Tuning a minibinder against a DUF3284 domain-containing protein

The target, a DUF3284 domain-containing protein from Lactobacillales: MKIKRTLQISENDFYDYLESELIRECQLTKTKIEKGLNYKKTDSKTQMEISVFVINYIRGTLYEVKISSSYETYFLKYTTQENENGLEIQFEQHIESFEMKKQNRLMRLFSEGVYLGRMSDTLFDIQKKIHEKRRTNLS

The starting binder, 73 residues long: DLVAEVRRILDKFKRAGKATYKEAYALKLLIERTMNSLTDDDPIETTKEMMRLHLEFLAFADSQGYHFPTRPQ

Computed backbone of the complex, before any changes:
Amino acid sequence: MKIKRTLQISENDFYDYLESELIRECQLTKTKIEKGLNYKKTDSKTQMEISVFVINYIRGTLYEVKISSSYETYFLKYTTQENENGLEIQFEQHIESFEMKKQNRLMRLFSEGVYLGRMSDTLFDIQKKIHEKRRTNLS
Amino acid sequence: DLVAEVRRILDKFKRAGKATYKEAYALKLLIERTMNSLTDDDPIETTKEMMRLHLEFLAFADSQGYHFPTRPQ
Repeated sequence: MKIKRTLQISENDFYDYLESELIRECQLTKTKIEKGLNYKKTDSKTQMEISVFVINYIRGTLYEVKISSSYETYFLKYTTQENENGLEIQFEQHIESFEMKKQNRLMRLFSEGVYLGRMSDTLFDIQKKIHEKRRTNLS
Repeated sequence: DLVAEVRRILDKFKRAGKATYKEAYALKLLIERTMNSLTDDDPIETTKEMMRLHLEFLAFADSQGYHFPTRPQ
């Protein structure tokens, strides 16, 4: 599943956000995002162990990651390009266990709409967090 | 009836105000199975009810901090 959205952030905003979240999550003081990086985190709400594997990373262009738990495995890919309107992000998500093929026609349209809508929410939540962090840092 | 079972479990979670991740995941699988069982021959009202239950489940799961299926960390 794939979407494209233009966010009102800079390229540096997005990649600084990714790197700061990684530092916070993996509790590593000097680790940079790079291809082959592998770490684990514990979700505070579920106490579930989550494995993160960086498939590819090119700062300014691409972040691709595999996220795994005992329940699910999914793949995320962010491809970015800055333009006059903001940062254009192509966001791709694949969930290994998710299938919609057997649903009736109306249910398939609905399910796709929900899935795409939640992917869009993820991107705009990132924008919101970046804007909140910038406000705090400037004050 | 799968739709009624989904409704029953979701109502139970909502009355309790909580569910474990394991319980929420089990309901997610039941919802997906129920949605996959519906055909064009089923009454449209059944499809509409499952759409509503799916949205209610996602809102409930979000309230618990559970991110299905699209929310990475």

The site spans several parts of the target. A helix presents the nonpolar L106, M107 and F110, followed by R118, and the loop leading into it offers N104 for hydrogen bonds. Strands contribute M48, Y74 and Q93, and other loops add T46, Y71 and E72. The binder meets this surface with helices 2 and 3, the loop between them and its C-terminal tail.

All structures and outcomes here are computed predictions, with no experiment behind them. Each mutant is made from and compared with the working design, meaning the best so far. Replacements always refer to the binder.

Mutant 1. Y21F+L58V+Q64N alters Y21 in helix 2, which rests on the target's T46, M48 and Y71, and two residues of helix 3: L58, which lies against target R118, and Q64, which has no steady partner. The mutant is less likely to bind, by the model, and is dropped. No reliable pose emerges, so neither the lost hydroxyl nor either shortened side chain can be singled out.

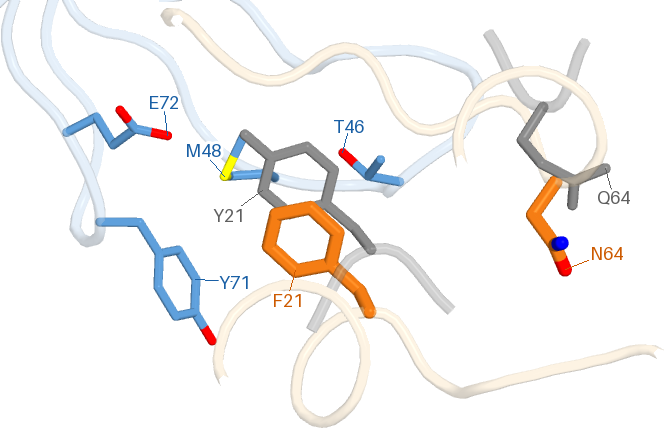
Y21F and Q64N with target T46, M48, Y71 and E72, showing old side chains in gray, new ones in orange and target residues in blue. Throughout, dashed lines are the polar contacts of just the one model drawn; the text follows the consensus of the predictions, so the two can differ.

Mutant 2. In K28N+L38M+F68S, the helix 2 lysine starts out in a salt bridge with target E72, while the loop residues L38 and F68 use their backbones to hydrogen-bond to target N104 and R118. The combination is predicted to weaken binding. M38 keeps its bond and reaches target M107, and S68 bonds to R118, but N28 finds no lasting partner. Losing the charge pair is a plausible cause, though it is not tested alone.

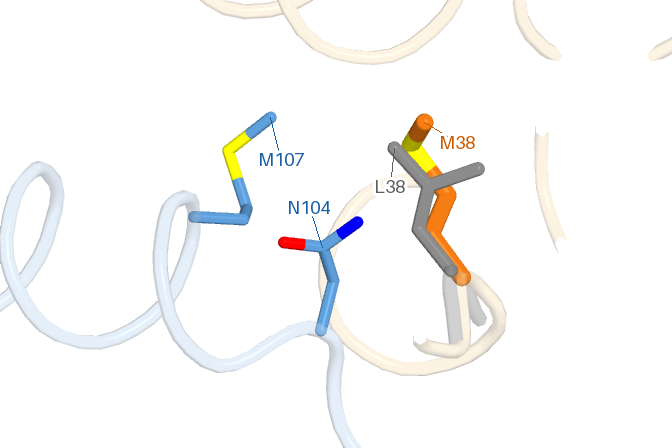
L38M with target N104 and M107, the old binder overlaid on the new pose.

Mutant 3. N36I replaces a helix 2 asparagine that leans on target K102 and hydrogen-bonds to target Q103. Predicted binding weakens. Isoleucine still touches K102 but has no amide for Q103, and the binder's L38 and T39 lose their backbone bonds to target N104. Despite new contacts in the tail, the likely cost is a loosened polar network along this target loop.

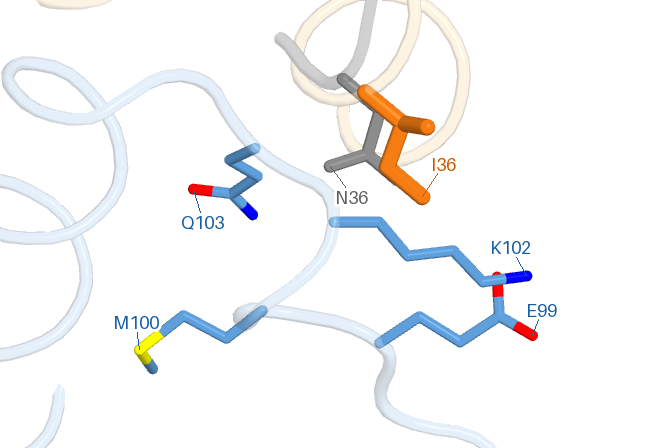
N36I beside target E99, M100, K102 and Q103.

Mutant 4. M35I+P69L+P72F changes M35 in helix 2, which touches target Q103 and M107, and two tail prolines: P69, against target I95, Y115 and R118, and P72, against target T122. The model sees about the same likelihood of binding, so the working design stays. I35 keeps both partners. L69 trades Y115 for target F98 and adds a backbone bond to target Q93, while F72 moves to target I67 and L76. The tail seems able to settle in more than one way.

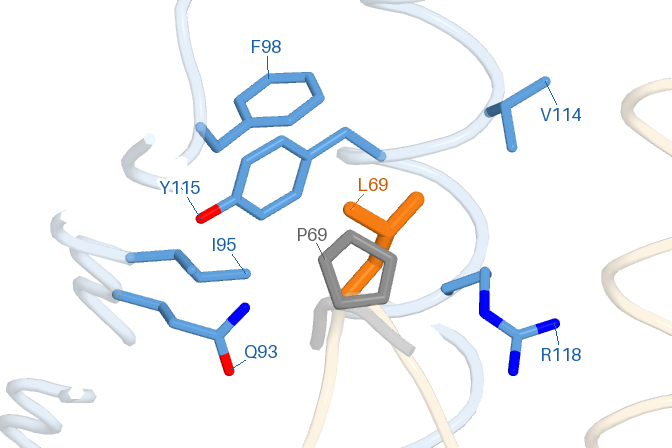
P69L among target Q93, I95, F98, V114, Y115 and R118.

Mutant 5. Y21W+E32L+L58A returns to Y21, on the target's T46, M48 and Y71, and L58, on its R118, and includes E32 of helix 2, which only grazes target F98. This mutant is far less likely to bind, by the model. Its pose is too uncertain to read contacts from. A bulkier ring at 21 or lost packing at 58 could be responsible, but the three effects cannot be separated.

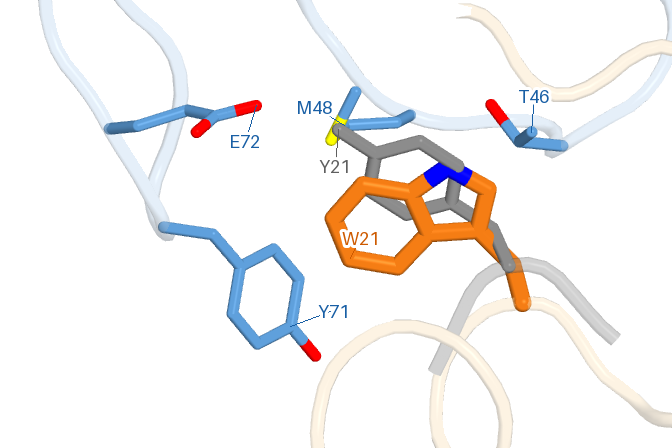
Y21W with target T46, M48, Y71 and E72.

Mutant 6. T70L swaps a tail threonine that lies against target Q93. Predicted binding is essentially unchanged, and the replacement is not kept. Leucine settles on target M48 and Y74, and its backbone bonds to target E72 and Y74, while binder Y25 loses its packing on E72. In this setting, one set of contacts appears to substitute evenly for another.

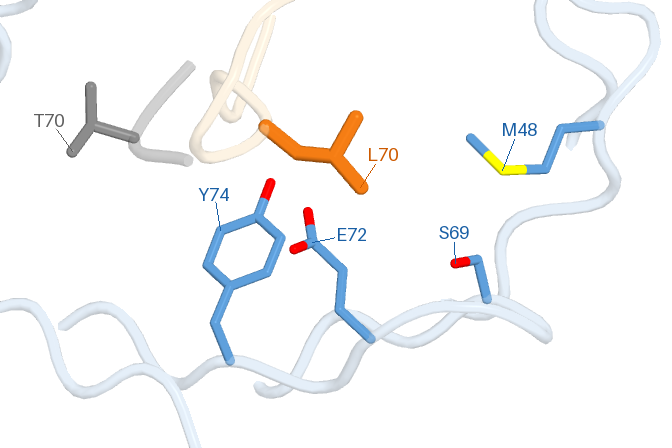
T70L with target M48, S69, E72 and Y74, the old binder overlaid on the new pose.

Mutant 7. Y25F+L29M+H54L involves both contacting helices. In helix 2, Y25 lies on target Y71 and E72 and hydrogen-bonds to the Y71 backbone, whereas L29 has no regular contact. In helix 3, H54 sits against target F110. The trio is predicted to strengthen binding and becomes the working design. F25 keeps the packing without the hydrogen bond, M29 still has no steady partner, and L54 covers target S111 as well as F110. Binder L38 also reaches target M107, though T39 loses its bond to N104. Leucine may suit this nonpolar patch better than a polar histidine, but the credit belongs to the set.

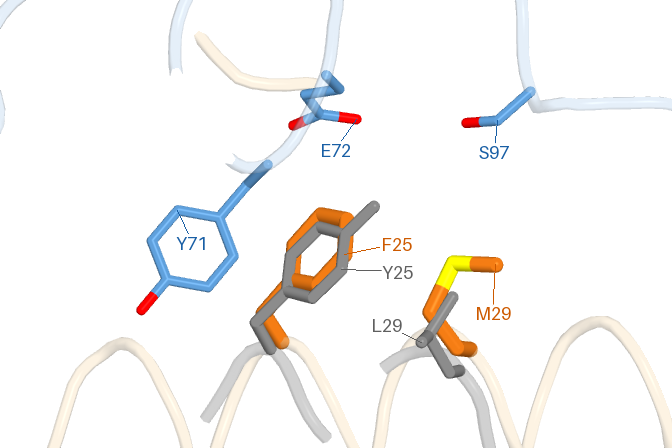
Y25F and L29M near target Y71, E72 and S97.

Mutant 8. Y21M+M35W+M50I alters Y21, on the target's T46, M48 and Y71, along with M35, which packs against target M107, and M50 of helix 3, which just brushes it. The model predicts much weaker binding. M21 lets go of T46 and I50 loses touch with the target. W35 spreads over target M100, M107, F110 and S111, while binder L54 comes off F110 and T47 off L106. The large indole may be displacing packing that was already useful.

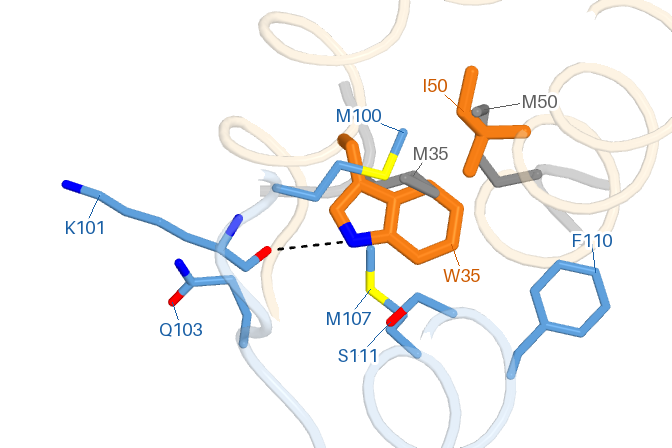
M35W and M50I with target M100, Q103, M107, F110 and S111.

Mutant 9. P69G removes a tail proline that, in the working design, rests on target Q93 and Y115. The mutant is more likely to bind, by the model, and is carried forward as the working design. The G69 backbone hydrogen-bonds to target Y74 and Q93. Binder T39 regains its bond to target N104, and T70 shifts from target E72 and Y74 toward R118. Unlike proline, glycine has a backbone NH and bends freely, which probably helps the tail fit against the strands. Leucine in mutant 4 also bonded to Q93 but brought no overall gain, so small size may matter too.

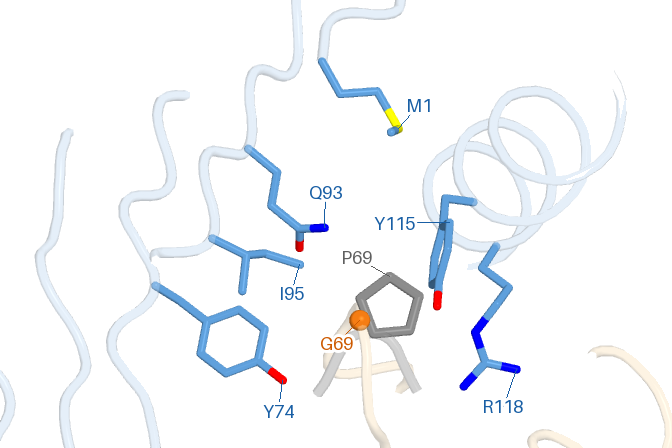
P69G with target Y74, Q93, I95, Y115 and R118.

Mutant 10. Y21H+F25R+F68Y changes three aromatic residues. Y21 covers target T46, M48 and Y71, F25 covers target Y71 and E72, and the F68 backbone bonds to target R118. A large drop in binding is predicted. H21 holds only M48, R25 merely skims target S70 and Y71, and Y68 turns up on Y71 and E72, while binder G69 loses its bond to target Q93. More polar side chains at 21 and 25 probably cover this patch poorly, and the tail's rearrangement may add to the cost.

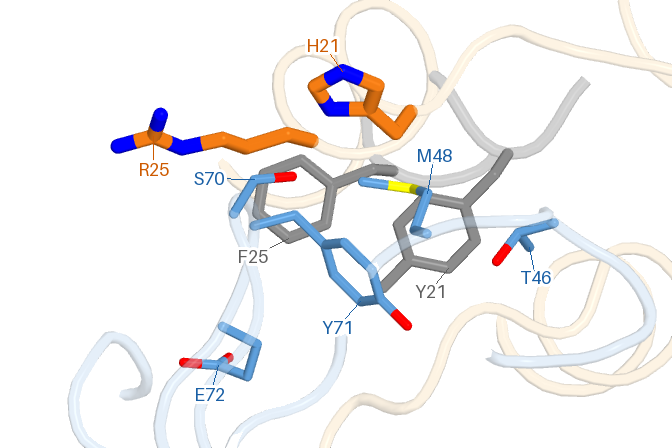
Y21H and F25R with target T46, M48, S70, Y71 and E72.

Mutant 11. K22E+L54I+L58M reverses the charge of K22 in helix 2, which scarcely reaches target Y71, and reshapes L54, on target F110 and S111, and L58, on target R118. By the model, binding becomes far less likely. All three new residues find partners: E22 on Y71, I54 on M107 and F110, and M58 on V114 and R118. However, binder L38 and M51 lose target M107, and L55 loses V114. This suggests that shape matters along the target helix, although the charge reversal could also contribute.

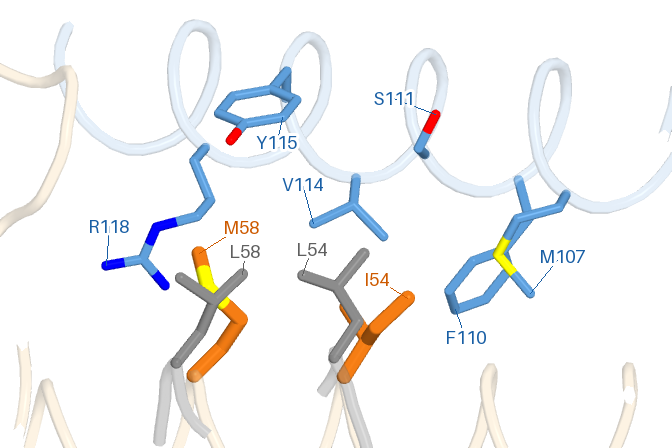
L54I and L58M along target M107, F110, S111, V114, Y115 and R118.

Mutant 12. L38V+Y66I+F68Y acts on loop and tail. L38 has a backbone bond to target N104 and packs on N104 and M107, Y66 lies on target T46, and F68 bonds to target R118. These replacements are predicted to weaken binding greatly. Y68 keeps its backbone bond, but I66 has no steady contact and V38 hardly reaches N104. Binder T39 and D40 also lose their bonds to target N104 and R105. Valine, short and branched near the backbone, may unseat the whole loop.

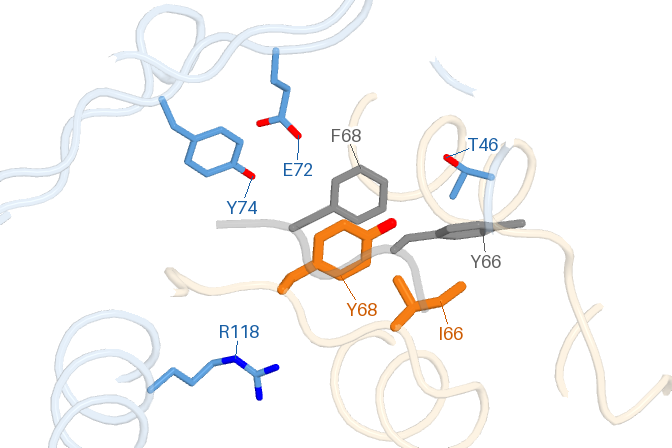
F68Y and Y66I with target T46, E72, Y74 and R118.

Mutant 13. E56Q neutralizes a helix 3 glutamate that has no persistent contact with the target. The mutant is less likely to bind, by the model. Glutamine makes no steady contact either, so the interface does not explain the result. An effect on overall charge or on the binder's own helix is possible.

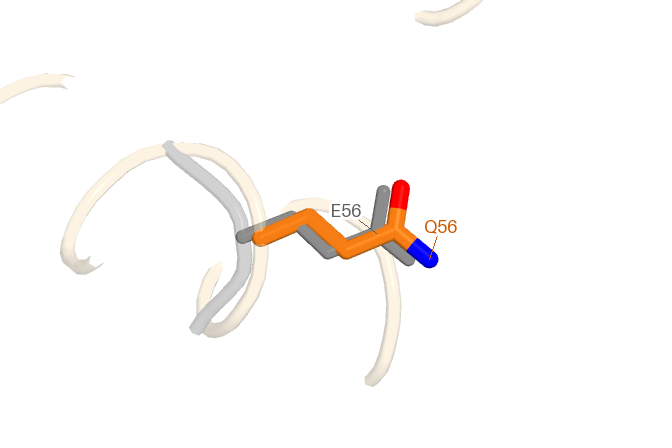
E56Q, with no target residue close enough to draw.

Mutant 14. T70L is tried on the current working design, where the threonine hydrogen-bonds to target Q93 and lies against target R118. This time predicted binding weakens sharply. Leucine touches only target Y115, and binder F68 loses its backbone bond to R118. The same replacement was neutral in mutant 6, when the threonine simply packed on Q93. The tail has since shifted, and the hydroxyl now seems to help hold it in place.

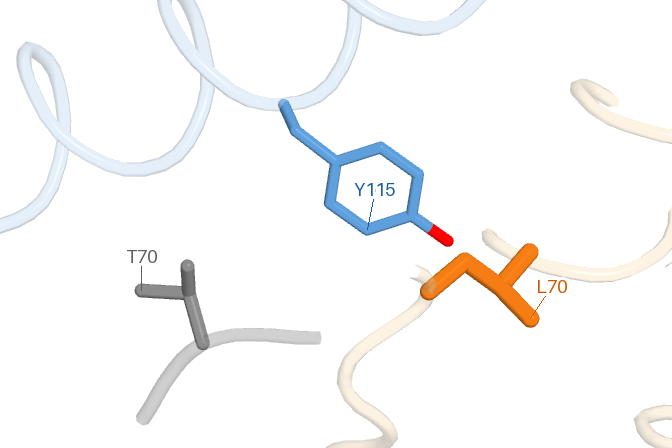
T70L with target Y115, the old binder overlaid on the new pose.

Mutant 15. E32Y+M35V+D62S replaces E32, at the fringe of target F98, M35, on target M107, and D62 of helix 3, which forms a salt bridge with target R118. The model rates binding far less likely. Y32 packs on F98 and bonds to target Y115, and V35 retains M107, but S62 has no stable partner. The broken salt bridge is a natural suspect, and the new contacts evidently do not make up for whatever is lost.

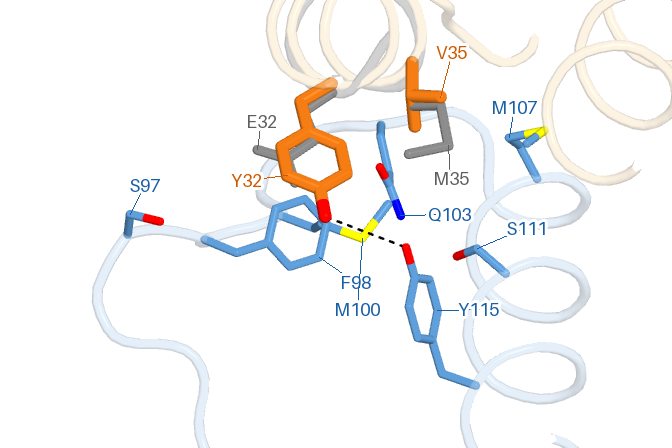
E32Y and M35V with target F98, Q103, M107, S111 and Y115.

Mutant 16. Y21K+G65V+Q73R changes Y21, on target T46, M48 and Y71, and two tail residues with only glancing contacts: G65 near target K45, and Q73 near target Y17 and E21. Binding is predicted to be much weaker. K21 forms a salt bridge with target D43 and keeps T46, but leaves M48 and Y71. V65 and R73 hold nothing steadily, and binder F68 loses its bond to target R118. The charge pair may be a poor exchange for aromatic packing, though valine could also strain the tail.

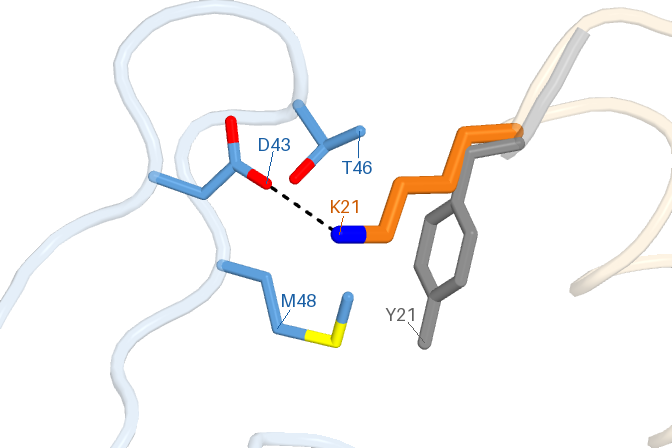
Y21K with target D43, T46 and M48, the old binder overlaid on the new pose.

Mutant 17. D11S changes an aspartate in helix 1 that has no steady target partner. It is predicted to weaken binding. Serine has no partner either. Elsewhere, binder M35 gains target F98 and Q103, N36 gains K102 and L38 loses M107, but these shifts offer no clear explanation. As with E56Q, removing a negative charge outside the interface comes at a cost.

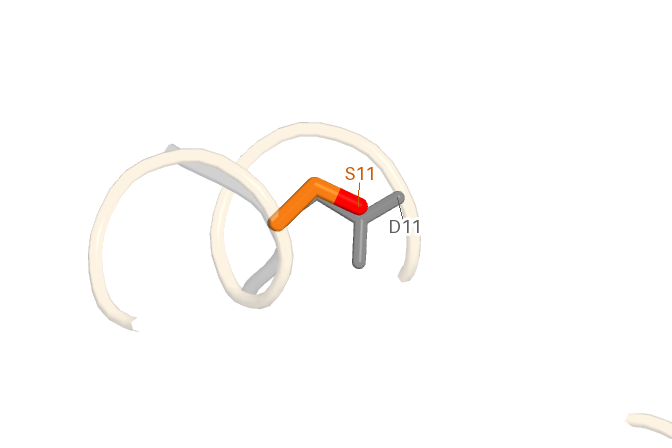
D11S, with no target residue near enough to be shown.

Mutant 18. N36R replaces the helix 2 asparagine, which now sits against target F98. The result is far less likely to bind, by the model. Arginine leaves F98 and only brushes target E99, K102 and Q103. Its length, and its positive charge near K102, may both be unwelcome. Together with N36I, this suggests that the spot suits a compact, neutral, polar side chain.

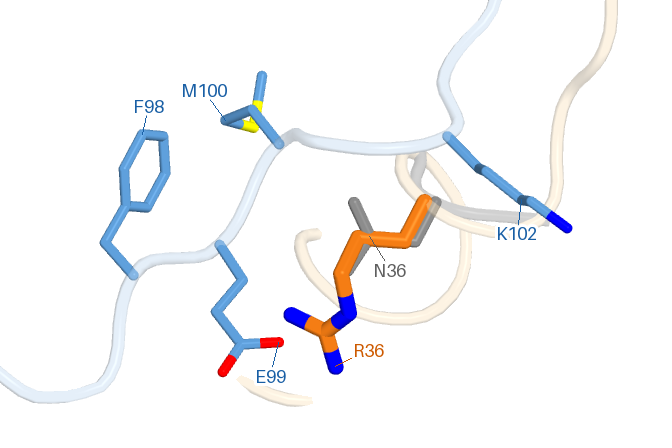
N36R beside target F98, E99, M100 and K102.

Mutant 19. Q73L changes the binder's C-terminal residue, which makes only marginal contact with target Y17 and E21. Predicted binding stays about level, and the working design is retained. Leucine finds target L18 and Y78, but packing at the tip of a presumably mobile tail seems to add little.

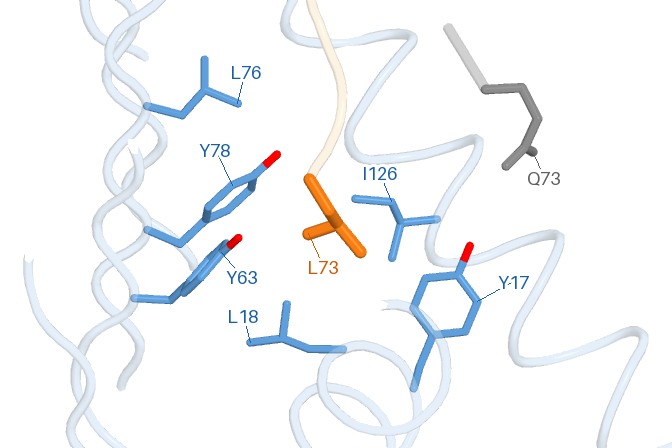
Q73L with target Y17, L18, L76 and Y78, the old binder overlaid on the new pose.

The best design overall is mutant 9, which carries Y25F+L29M+H54L+P69G. By the model, it is far more likely to bind than the starting design, and its interface is predicted with confidence.

Its sequence: DLVAEVRRILDKFKRAGKATYKEAFALKMLIERTMNSLTDDDPIETTKEMMRLLLEFLAFADSQGYHFGTRPQ

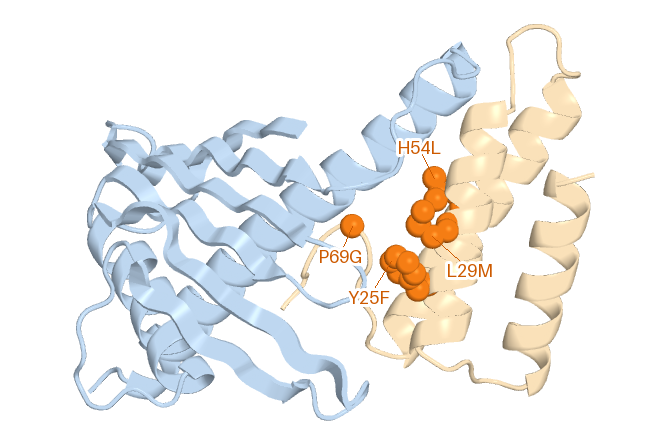
The final complex, with the target in pale blue, the binder in pale orange and side chains that differ from the start as orange spheres.

Against this target, the predictions favor a close-fitting nonpolar face on the helix that bears L106, M107, F110 and V114. The binder supplies it with M35, L38, I44, T47, M51, L54 and L55, with L58 continuing onto target R118. They also favor aromatic rings at binder positions 21 and 25, over target M48, Y71 and E72. Phenylalanine serves at 25, and every mutant that gives up Y21 fares worse in the model, although each carries other replacements too.

Around this packing, the favored design pairs binder K28 with target E72 and binder D62 with target R118. It keeps a small amide at 36, and binder residues 38 to 40 and T47 hydrogen-bond to target N104 and R105. In the tail, the predictions favor glycine at 69, whose backbone reaches target Y74 and Q93, followed by threonine at 70 to bond with Q93.

The predictions argue against isoleucine or arginine at 36, leucine at 70 once G69 is in place, and removing the acids at 11 and 56. Less firmly, because the evidence comes from combined replacements, they argue against breaking either salt bridge, putting a bulky ring at 35, shortening L38 or reshaping the leucines at 54 and 58.